# Design review of a minibinder against a Cucumis pectinesterase inhibitor domain-containing protein

Target sequence: MISSNLNFGVFLFGFLLSNNVIPLNADTILSNIDTLASNICPQTSNPSFCASILENANNIDLKALIAYSLKLAHTNAGKSMTLAKALAVLTTNTLLKKQYLFCFENYDEAMCDIEKAKNDLVFGDYSGVNLAISDAMMIADDCHDSFKQPLKDMSLLPNNTKMLKDIYSIILVISSILPKNI

Starting binder: DKEIQDEALVVYLAFKYMPPDEDSPEVNRKRERLAELAEELKDEIEKPNPSPERLEALLAKMRAVAQ

Computed backbone of the complex, before any changes:
Amino acid sequence: MISSNLNFGVFLFGFLLSNNVIPLNADTILSNIDTLASNICPQTSNPSFCASILENANNIDLKALIAYSLKLAHTNAGKSMTLAKALAVLTTNTLLKKQYLFCFENYDEAMCDIEKAKNDLVFGDYSGVNLAISDAMMIADDCHDSFKQPLKDMSLLPNNTKMLKDIYSIILVISSILPKNI
Amino acid sequence: DKEIQDEALVVYLAFKYMPPDEDSPEVNRKRERLAELAEELKDEIEKPNPSPERLEALLAKMRAVAQ
Repeated sequence: MISSNLNFGVFLFGFLLSNNVIPLNADTILSNIDTLASNICPQTSNPSFCASILENANNIDLKALIAYSLKLAHTNAGKSMTLAKALAVLTTNTLLKKQYLFCFENYDEAMCDIEKAKNDLVFGDYSGVNLAISDAMMIADDCHDSFKQPLKDMSLLPNNTKMLKDIYSIILVISSILPKNI
Repeated sequence: DKEIQDEALVVYLAFKYMPPDEDSPEVNRKRERLAELAEELKDEIEKPNPSPERLEALLAKMRAVAQ
């Protein structure tokens, strides 16, 4: 008699939670994204930035989160690449022009890594994604570190290195969690 | 001719997303001015008959800002 009351009570609670249109805990719906952020973002280089990226992606699929982060990296690195080329065209200072052209080549190399990662993601090759973005991370400082005084004070090229590295960090963490048997 | 339009398109695309930076107020003012001129470049490029003279004038202004 006691076990039937316990089983009935457990069944009734499960039924109410599964069938009600009003979840008793709205935090349960939000916690899918919050739970994902709590598991991933502390491992990244910028946890608060990571949390904002996951919120904006509005998707708990880890493959989709890599795709969203790759799109952000592609946009930001591509902007810096084309901007470096334009500044090289516009400047008459020979040393600054040479420096802008170096940055163009550096961001072009990063773009190649990001494009390779996008292709690897399509085929579910998460180890390939990780390797390509590790290469992008390795070169991330090269452009802006090469600027020396006084050229550093004269540069009109915005420094997006921290943002790119924070995006790369998200991709590296997620791609390391996903299955490696493809 | 076609060469000036192609250069103008590259410059426009480059400055399309030039956000402000916290480094230097003078550098940020130059970046903002370049972004404004790039929008004028875009507006001219998108015309049915873009003026090579107008494109050259905009690029010359951008070069003066970038010095």

All structures and binding effects here were computed, and none was measured experimentally.

## The first helix, its loop and neighboring positions

Leu13Lys + Asp21Gly seemed to enhance predicted affinity over the starting binder, and this mutant became the reference, the design on which the next was built and judged. Binder position 13, in helix 1, had no steady target contact with either side chain. In the following loop, Asp21 had grazed the target's Pro158 and Asn159, and glycine gave that up. The contacts did not explain the gain.

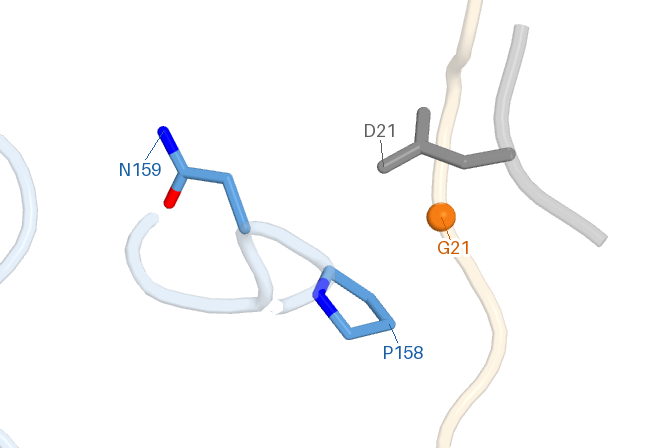
Asp21Gly near target Pro158 and Asn159, with the old side chain gray, the new one orange and target residues blue. Dashes in these pictures mark polar contacts in a single prediction; a bond that most other predictions lack is treated as absent in the text.

Tyr17Asp + Met62Trp appeared to leave predicted affinity far lower, and the reference stayed. The binder's loop residue Tyr17 had packed on target Lys79, and Met62 in helix 3 on target Leu90. The mutant had no reliable pose. Tryptophan may have been too bulky beside Leu90, although its effect could not be separated from that of the aspartate.

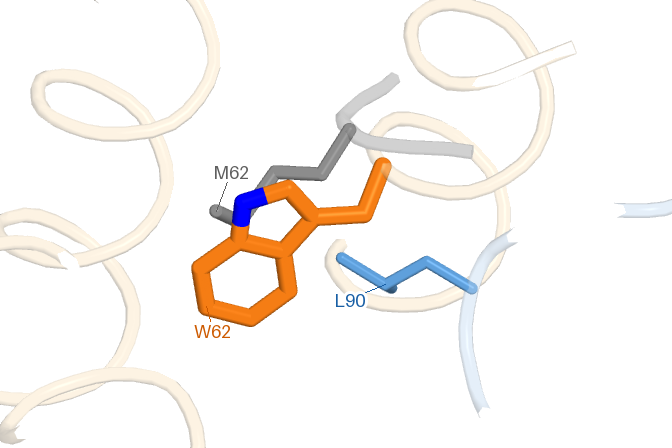
Met62Trp beside target Leu90.

With Lys30Arg + Arg31Asp, predicted binding came out weaker than for the reference. Both of these helix 2 residues had packed on target Leu156, and Arg31 had also lain against Pro158 and hydrogen-bonded to the backbone of Leu156 and Leu157. No dependable complex emerged. A short, acidic aspartate would be a poor partner for backbone carbonyls and nonpolar side chains, which may account for the loss.

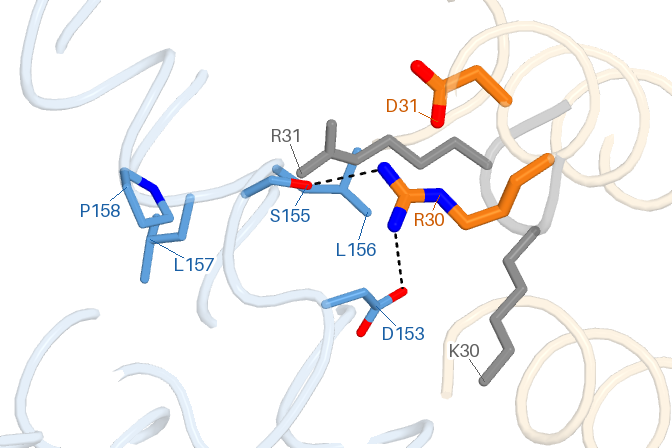
Lys30Arg + Arg31Asp near target Asp153 and Ser155 through Pro158.

Modeling suggested that, upon Val10Asp + Tyr17Asn, the binder gained affinity, and both substitutions were kept. Val10 in helix 1 had only brushed target Ala86, and aspartate made no steady contact. Asn17 reduced the tyrosine's packing on target Lys79 to a light touch. The contacts gave no reason for the improvement, but an aromatic ring at 17 was evidently dispensable.

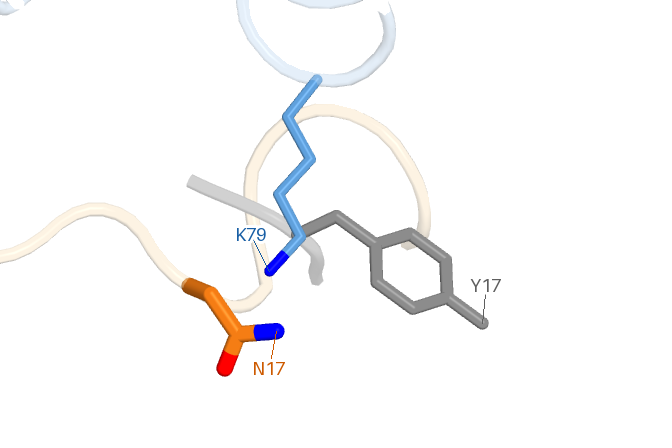
Tyr17Asn beside target Lys79.

## The helices around the target's Leu90

The computed verdict on Leu34Ile + Arg63Ser was strongly detrimental. Leu34 in helix 2 had lightly touched the target's Leu87 and Leu156, while Arg63 in helix 3 had packed on Leu90. The mutant could not be placed with confidence. Serine lacks arginine's long aliphatic stem, and isoleucine is less comfortable in a helix than leucine, so either could have contributed.

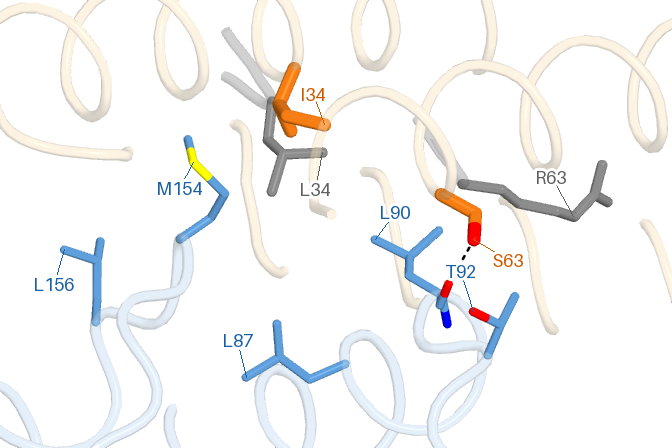
Leu34Ile + Arg63Ser near target Leu87, Leu90, Thr92 and Leu156.

Arg31Lys + Ile45Leu + Met62Ala + Ala66Val seemed to raise predicted affinity, and all four were carried forward. In helix 3, Ala62 still packed on target Leu90, and Val66 reached Leu87 as well as Leu90. Lys31 gave up the arginine's backbone hydrogen bonds and only skimmed target Ser155 and Leu156, while position 45 stayed clear of the target.

The pose shifted. Binder Asp10 formed a salt bridge with target Lys85 and Glu7 packed on Val89, while Phe15 left Leu87 and Lys30 left Leu156. Compact nonpolar side chains may have let helix 3 settle against the leucines, though no single substitution could be credited.

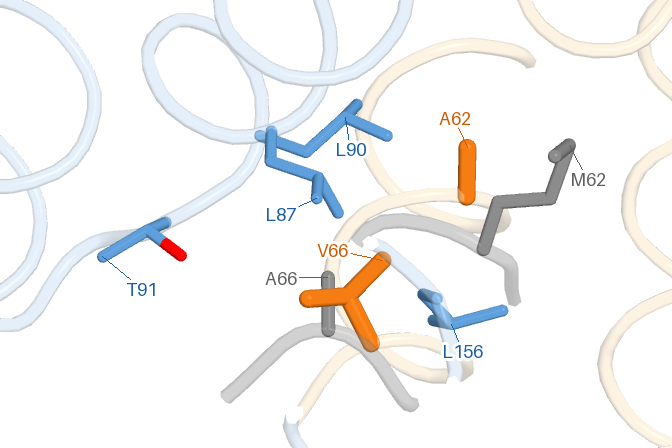
Met62Ala + Ala66Val near target Leu87, Leu90, Thr91 and Leu156.

Val11Thr + Lys13Leu apparently left modeled affinity lower and was dropped. Val11 in helix 1 had packed on target Leu90, which threonine hardly reached. Position 13 brushed target Thr82 either way. The binder moved, gaining some packing elsewhere but losing the Asp10 salt bridge and the Glu7 contact with Val89. Replacing a methyl with a hydroxyl plausibly suited the leucine surface poorly.

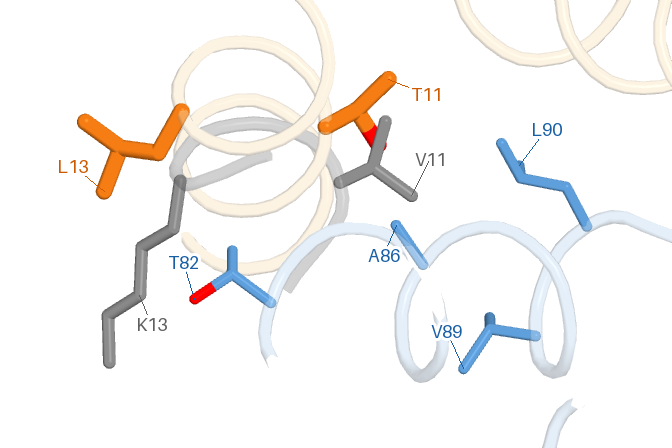
Val11Thr + Lys13Leu near target Thr82, Ala86, Val89 and Leu90.

With Ala14Tyr + Phe15Trp, predicted binding came out far weaker. In helix 1, Ala14 had sat against the target's Thr82 and Leu83, and Phe15 against Leu83, Ala86 and Leu90. No convincing pose remained. Where an alanine already meets the opposing helix, there is probably little room for a ring, and enlarging its neighbor could have added to the crowding.

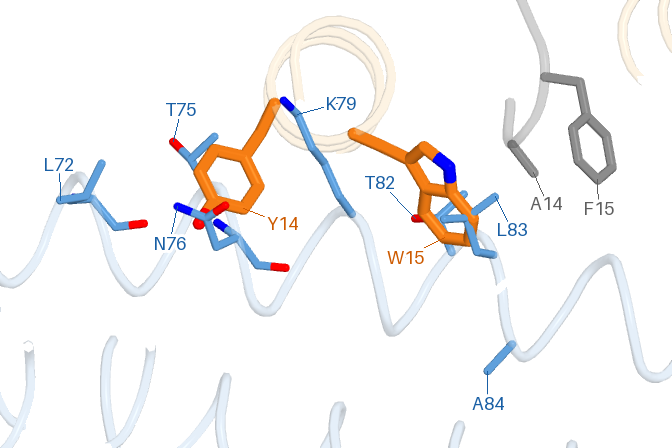
Ala14Tyr + Phe15Trp overlaid on the earlier pose, near target Lys79, Thr82 and Leu83.

Modeling indicated that, upon Leu59Gln + Val66Ala, the binder lost affinity. Position 59 in helix 3 remained marginal, with glutamine grazing target Val89 and Leu90. Alanine at 66 surrendered the valine's packing on both leucines and kept only a faint touch on Leu87. The pose changed, and a new hydrogen bond from binder Arg63 to the Leu90 backbone did not make up the difference. This supported a role for Val66, without isolating it.

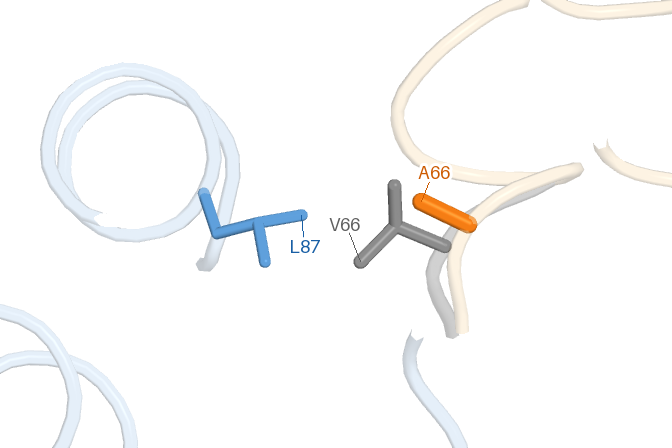
Val66Ala near target Leu87, with the old binder overlaid on the new pose.

Ala14Arg + Phe15Ile was judged highly detrimental in the predictions and yielded no trustworthy pose. It put a long, charged side chain where alanine had fitted against target Thr82 and Leu83, and removed the ring that had spanned Leu83, Ala86 and Leu90. Crowding at binder position 14 was again a plausible cause.

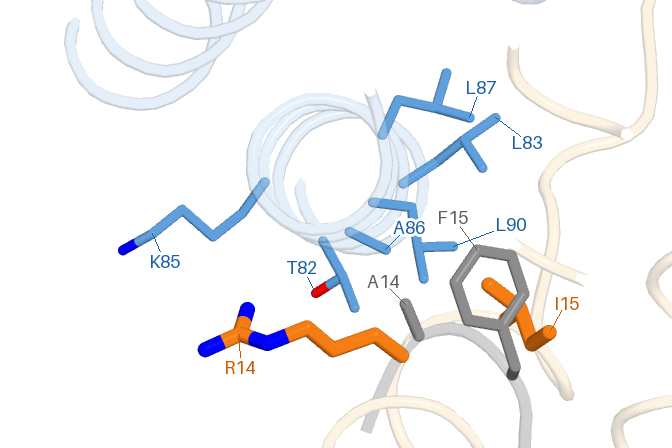
Ala14Arg + Phe15Ile near target Thr82, Leu83, Ala86 and Leu90.

Asp10Glu + Phe15Glu + Val27Leu + Arg63Tyr seemed to diminish predicted affinity sharply. The original residues had supplied, respectively, the salt bridge to target Lys85, packing around Leu83 and Ala86, a helix 2 contact with Ser155, and packing on Leu90. The mutant's placement was uncertain. A carboxylate at 15 facing a nonpolar patch was a likely liability, but it was only one change among four.

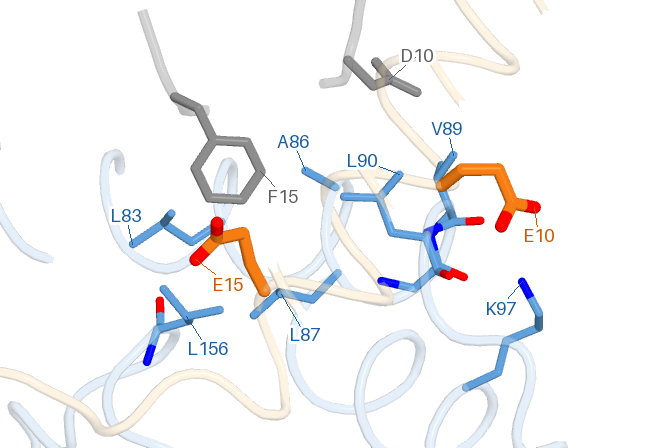
Asp10Glu + Phe15Glu overlaid on the earlier pose, near target Leu83, Ala86, Val89 and Leu90.

Val27Tyr + Val66Tyr appeared to leave computed affinity much lower. Tyr27 packed on target Leu156 in place of Ser155. Tyr66 kept both leucine contacts, added target Thr91 and Met154, and hydrogen-bonded to Tyr100. Elsewhere, binder Phe15 lost Ala86, Leu34 lost Leu156, and Lys30 lost a salt bridge with target Asp153. The large rings may have made their own contacts at the expense of the surrounding fit.

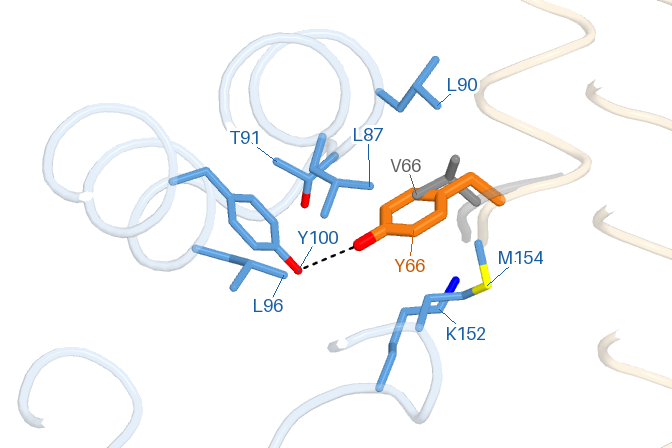
Val66Tyr near target Leu87, Leu90, Thr91, Tyr100 and Met154.

With Met18Leu + Arg63Gln, modeled binding came out far weaker than for the reference. Leu18 in the loop packed on target Leu83 as methionine had. Gln63 kept Leu90, hydrogen-bonded to its backbone and reached Thr92. The only contact lost was between binder Phe15 and target Ala86, which hardly explained so large a drop.

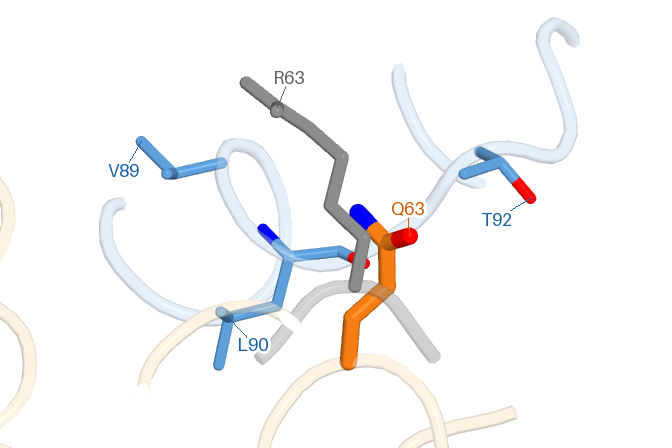
Arg63Gln near target Val89, Leu90 and Thr92.

## The loop and the flanks of the first helix

Modeling suggested that, upon Pro20Gln + Leu34Gln, the binder gained affinity, making this mutant the reference. Gln20 in the loop just reached target Met163, where proline had made no steady contact, and Gln34 loosened the leucine's packing on target Leu156.

The larger changes came with a shift in pose. Binder Met18 now packed on target Leu156, and Pro19 on Lys79 and Asn160, while Phe15 stopped packing on Leu83, Ala86 and Leu90. The benefit probably came from reseating the loop, since the new side chains themselves made little contact.

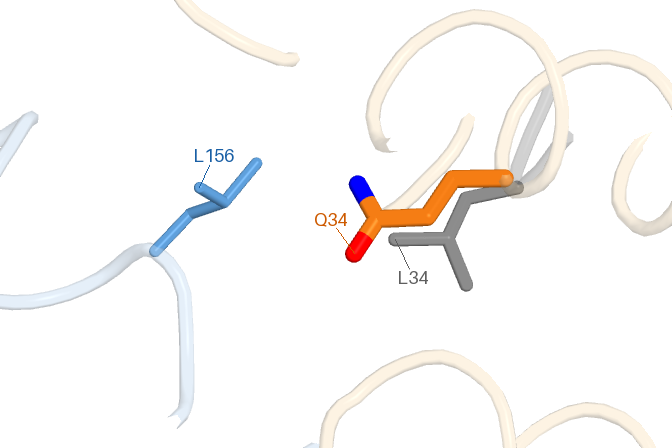
Leu34Gln near target Leu156, with the old binder overlaid on the new pose.

The predicted verdict on Glu7Lys + Met18Arg was detrimental. Lys7 in helix 1 packed on target Val89 just as glutamate had. Arg18, however, made no steady contact where methionine had bridged target Leu83 and Leu156, and binder Pro19 lost Lys79, Asn160 and Met163. A charge at this nonpolar site seemed to have dislodged the loop.

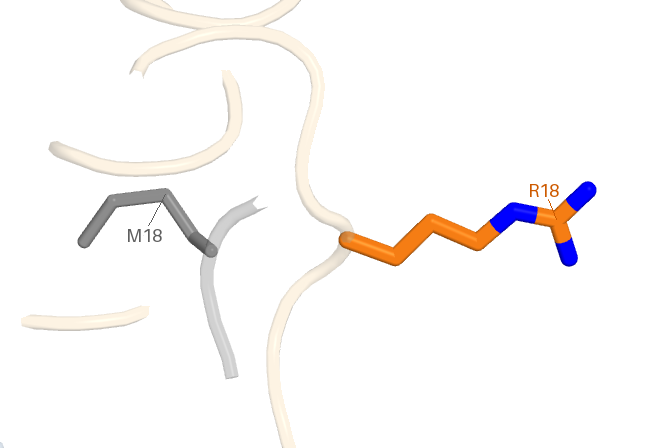
Met18Arg, with the old binder overlaid on the new pose and no target residue near enough to draw.

Lys13His + Asn17His + Pro19Glu + Ala62Arg seemed to reduce predicted affinity greatly, leaving no credible pose. Positions 13 and 17 had only grazed target Thr82 and Lys79. Pro19 had packed on Lys79, Asn160 and Met163, and Ala62 on Leu90. Losing the rigid proline or forcing arginine against the leucine therefore looked the likelier causes.

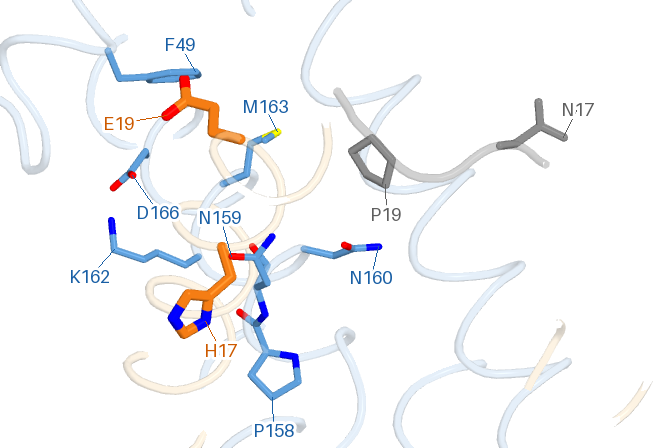
Asn17His + Pro19Glu overlaid on the earlier pose, near target Pro158, Asn159, Asn160 and Met163.

Asp10Gln + Lys13Leu appeared to leave predicted affinity lower. Neutral glutamine gave up the salt bridge to target Lys85 for glancing contacts with Thr82, Lys85, Ala86 and Val89. Leu13 still only brushed Thr82, and binder Phe15 regained Leu90. The lost charge pair was a reasonable explanation, though Lys13Leu had also featured in an earlier decline.

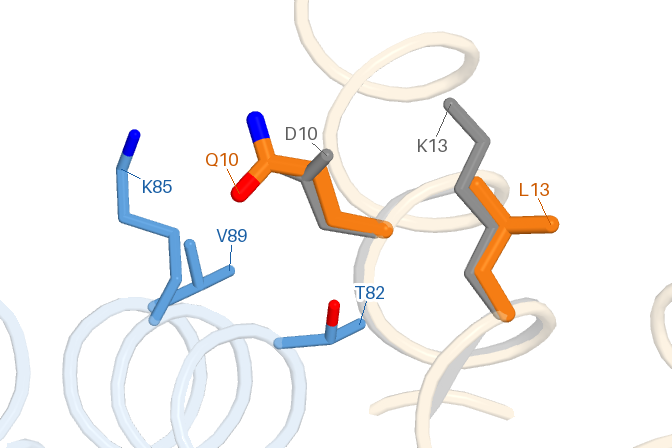
Asp10Gln + Lys13Leu near target Thr82, Lys85 and Val89.

With Val11Tyr + Ala14Gln + Asn17Ala + Lys30His, computed binding came out far weaker, and no pose was well supported. Val11 and Ala14 had fitted against target Leu90, Thr82 and Leu83, and Asn17 had grazed Lys79. Lys30 had packed on target Leu156 and hydrogen-bonded to the Met154 backbone. Added bulk on helix 1 was the natural suspect, though the shorter histidine may also have mattered.

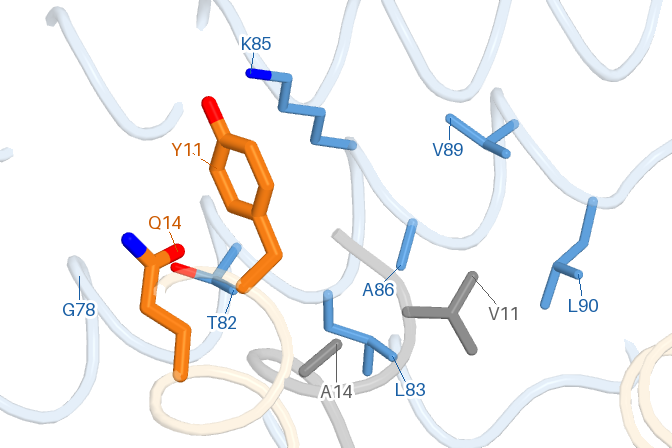
Val11Tyr + Ala14Gln overlaid on the earlier pose, near target Thr82, Leu83, Ala86 and Leu90.

## The interface as a whole

The best design was the reference established by Pro20Gln + Leu34Gln. It also carried Leu13Lys + Asp21Gly, Val10Asp + Tyr17Asn, and Arg31Lys + Ile45Leu + Met62Ala + Ala66Val. It was predicted to bind far better than the starting binder, and its interface was modeled with confidence.

Final binder: DKEIQDEALDVYKAFKNMPQGEDSPEVNRKKERQAELAEELKDELEKPNPSPERLEALLAKARAVVQ

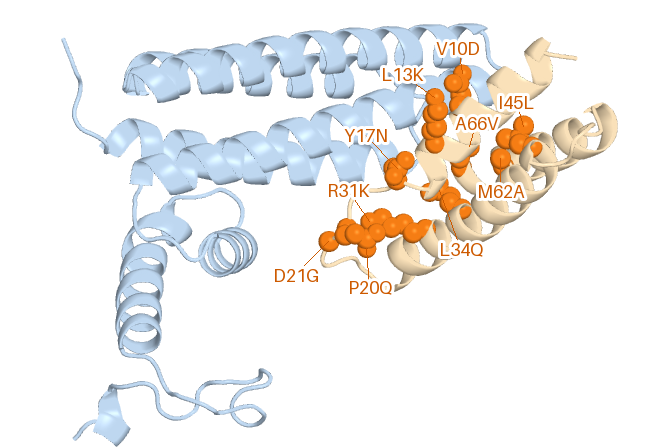
The final complex, with the target pale blue, the binder pale orange and side chains that differ from the start as orange spheres.

The predictions favored compact nonpolar side chains against the target's helical face: binder Ala14 on Thr82 and Leu83, Val11 and Ala62 on Leu90, and Val66 on Leu87 and Leu90. Binder Leu59 and Arg63 completed the packing around Leu90, with the arginine also hydrogen-bonding to its backbone. In the loop, they favored a flexible, nonpolar Met18 between target Leu83 and Leu156, and a rigid Pro19 against Lys79, Asn160 and Met163. Binder Val27, Lys30 and Lys31 covered target Leu156, while an acidic Asp10 paired with target Lys85.

The predictions disfavored large side chains at binder positions 11, 14, 62 and 66, charge at 18 or 19, and removal of the acid at 10. Every mutant that replaced Arg63 or Phe15 also fared badly, although Phe15 no longer packed on the target in the final pose. Because substitutions always came in groups, these preferences remained inferences, and they pointed to close overall fit as mattering more than extra contacts.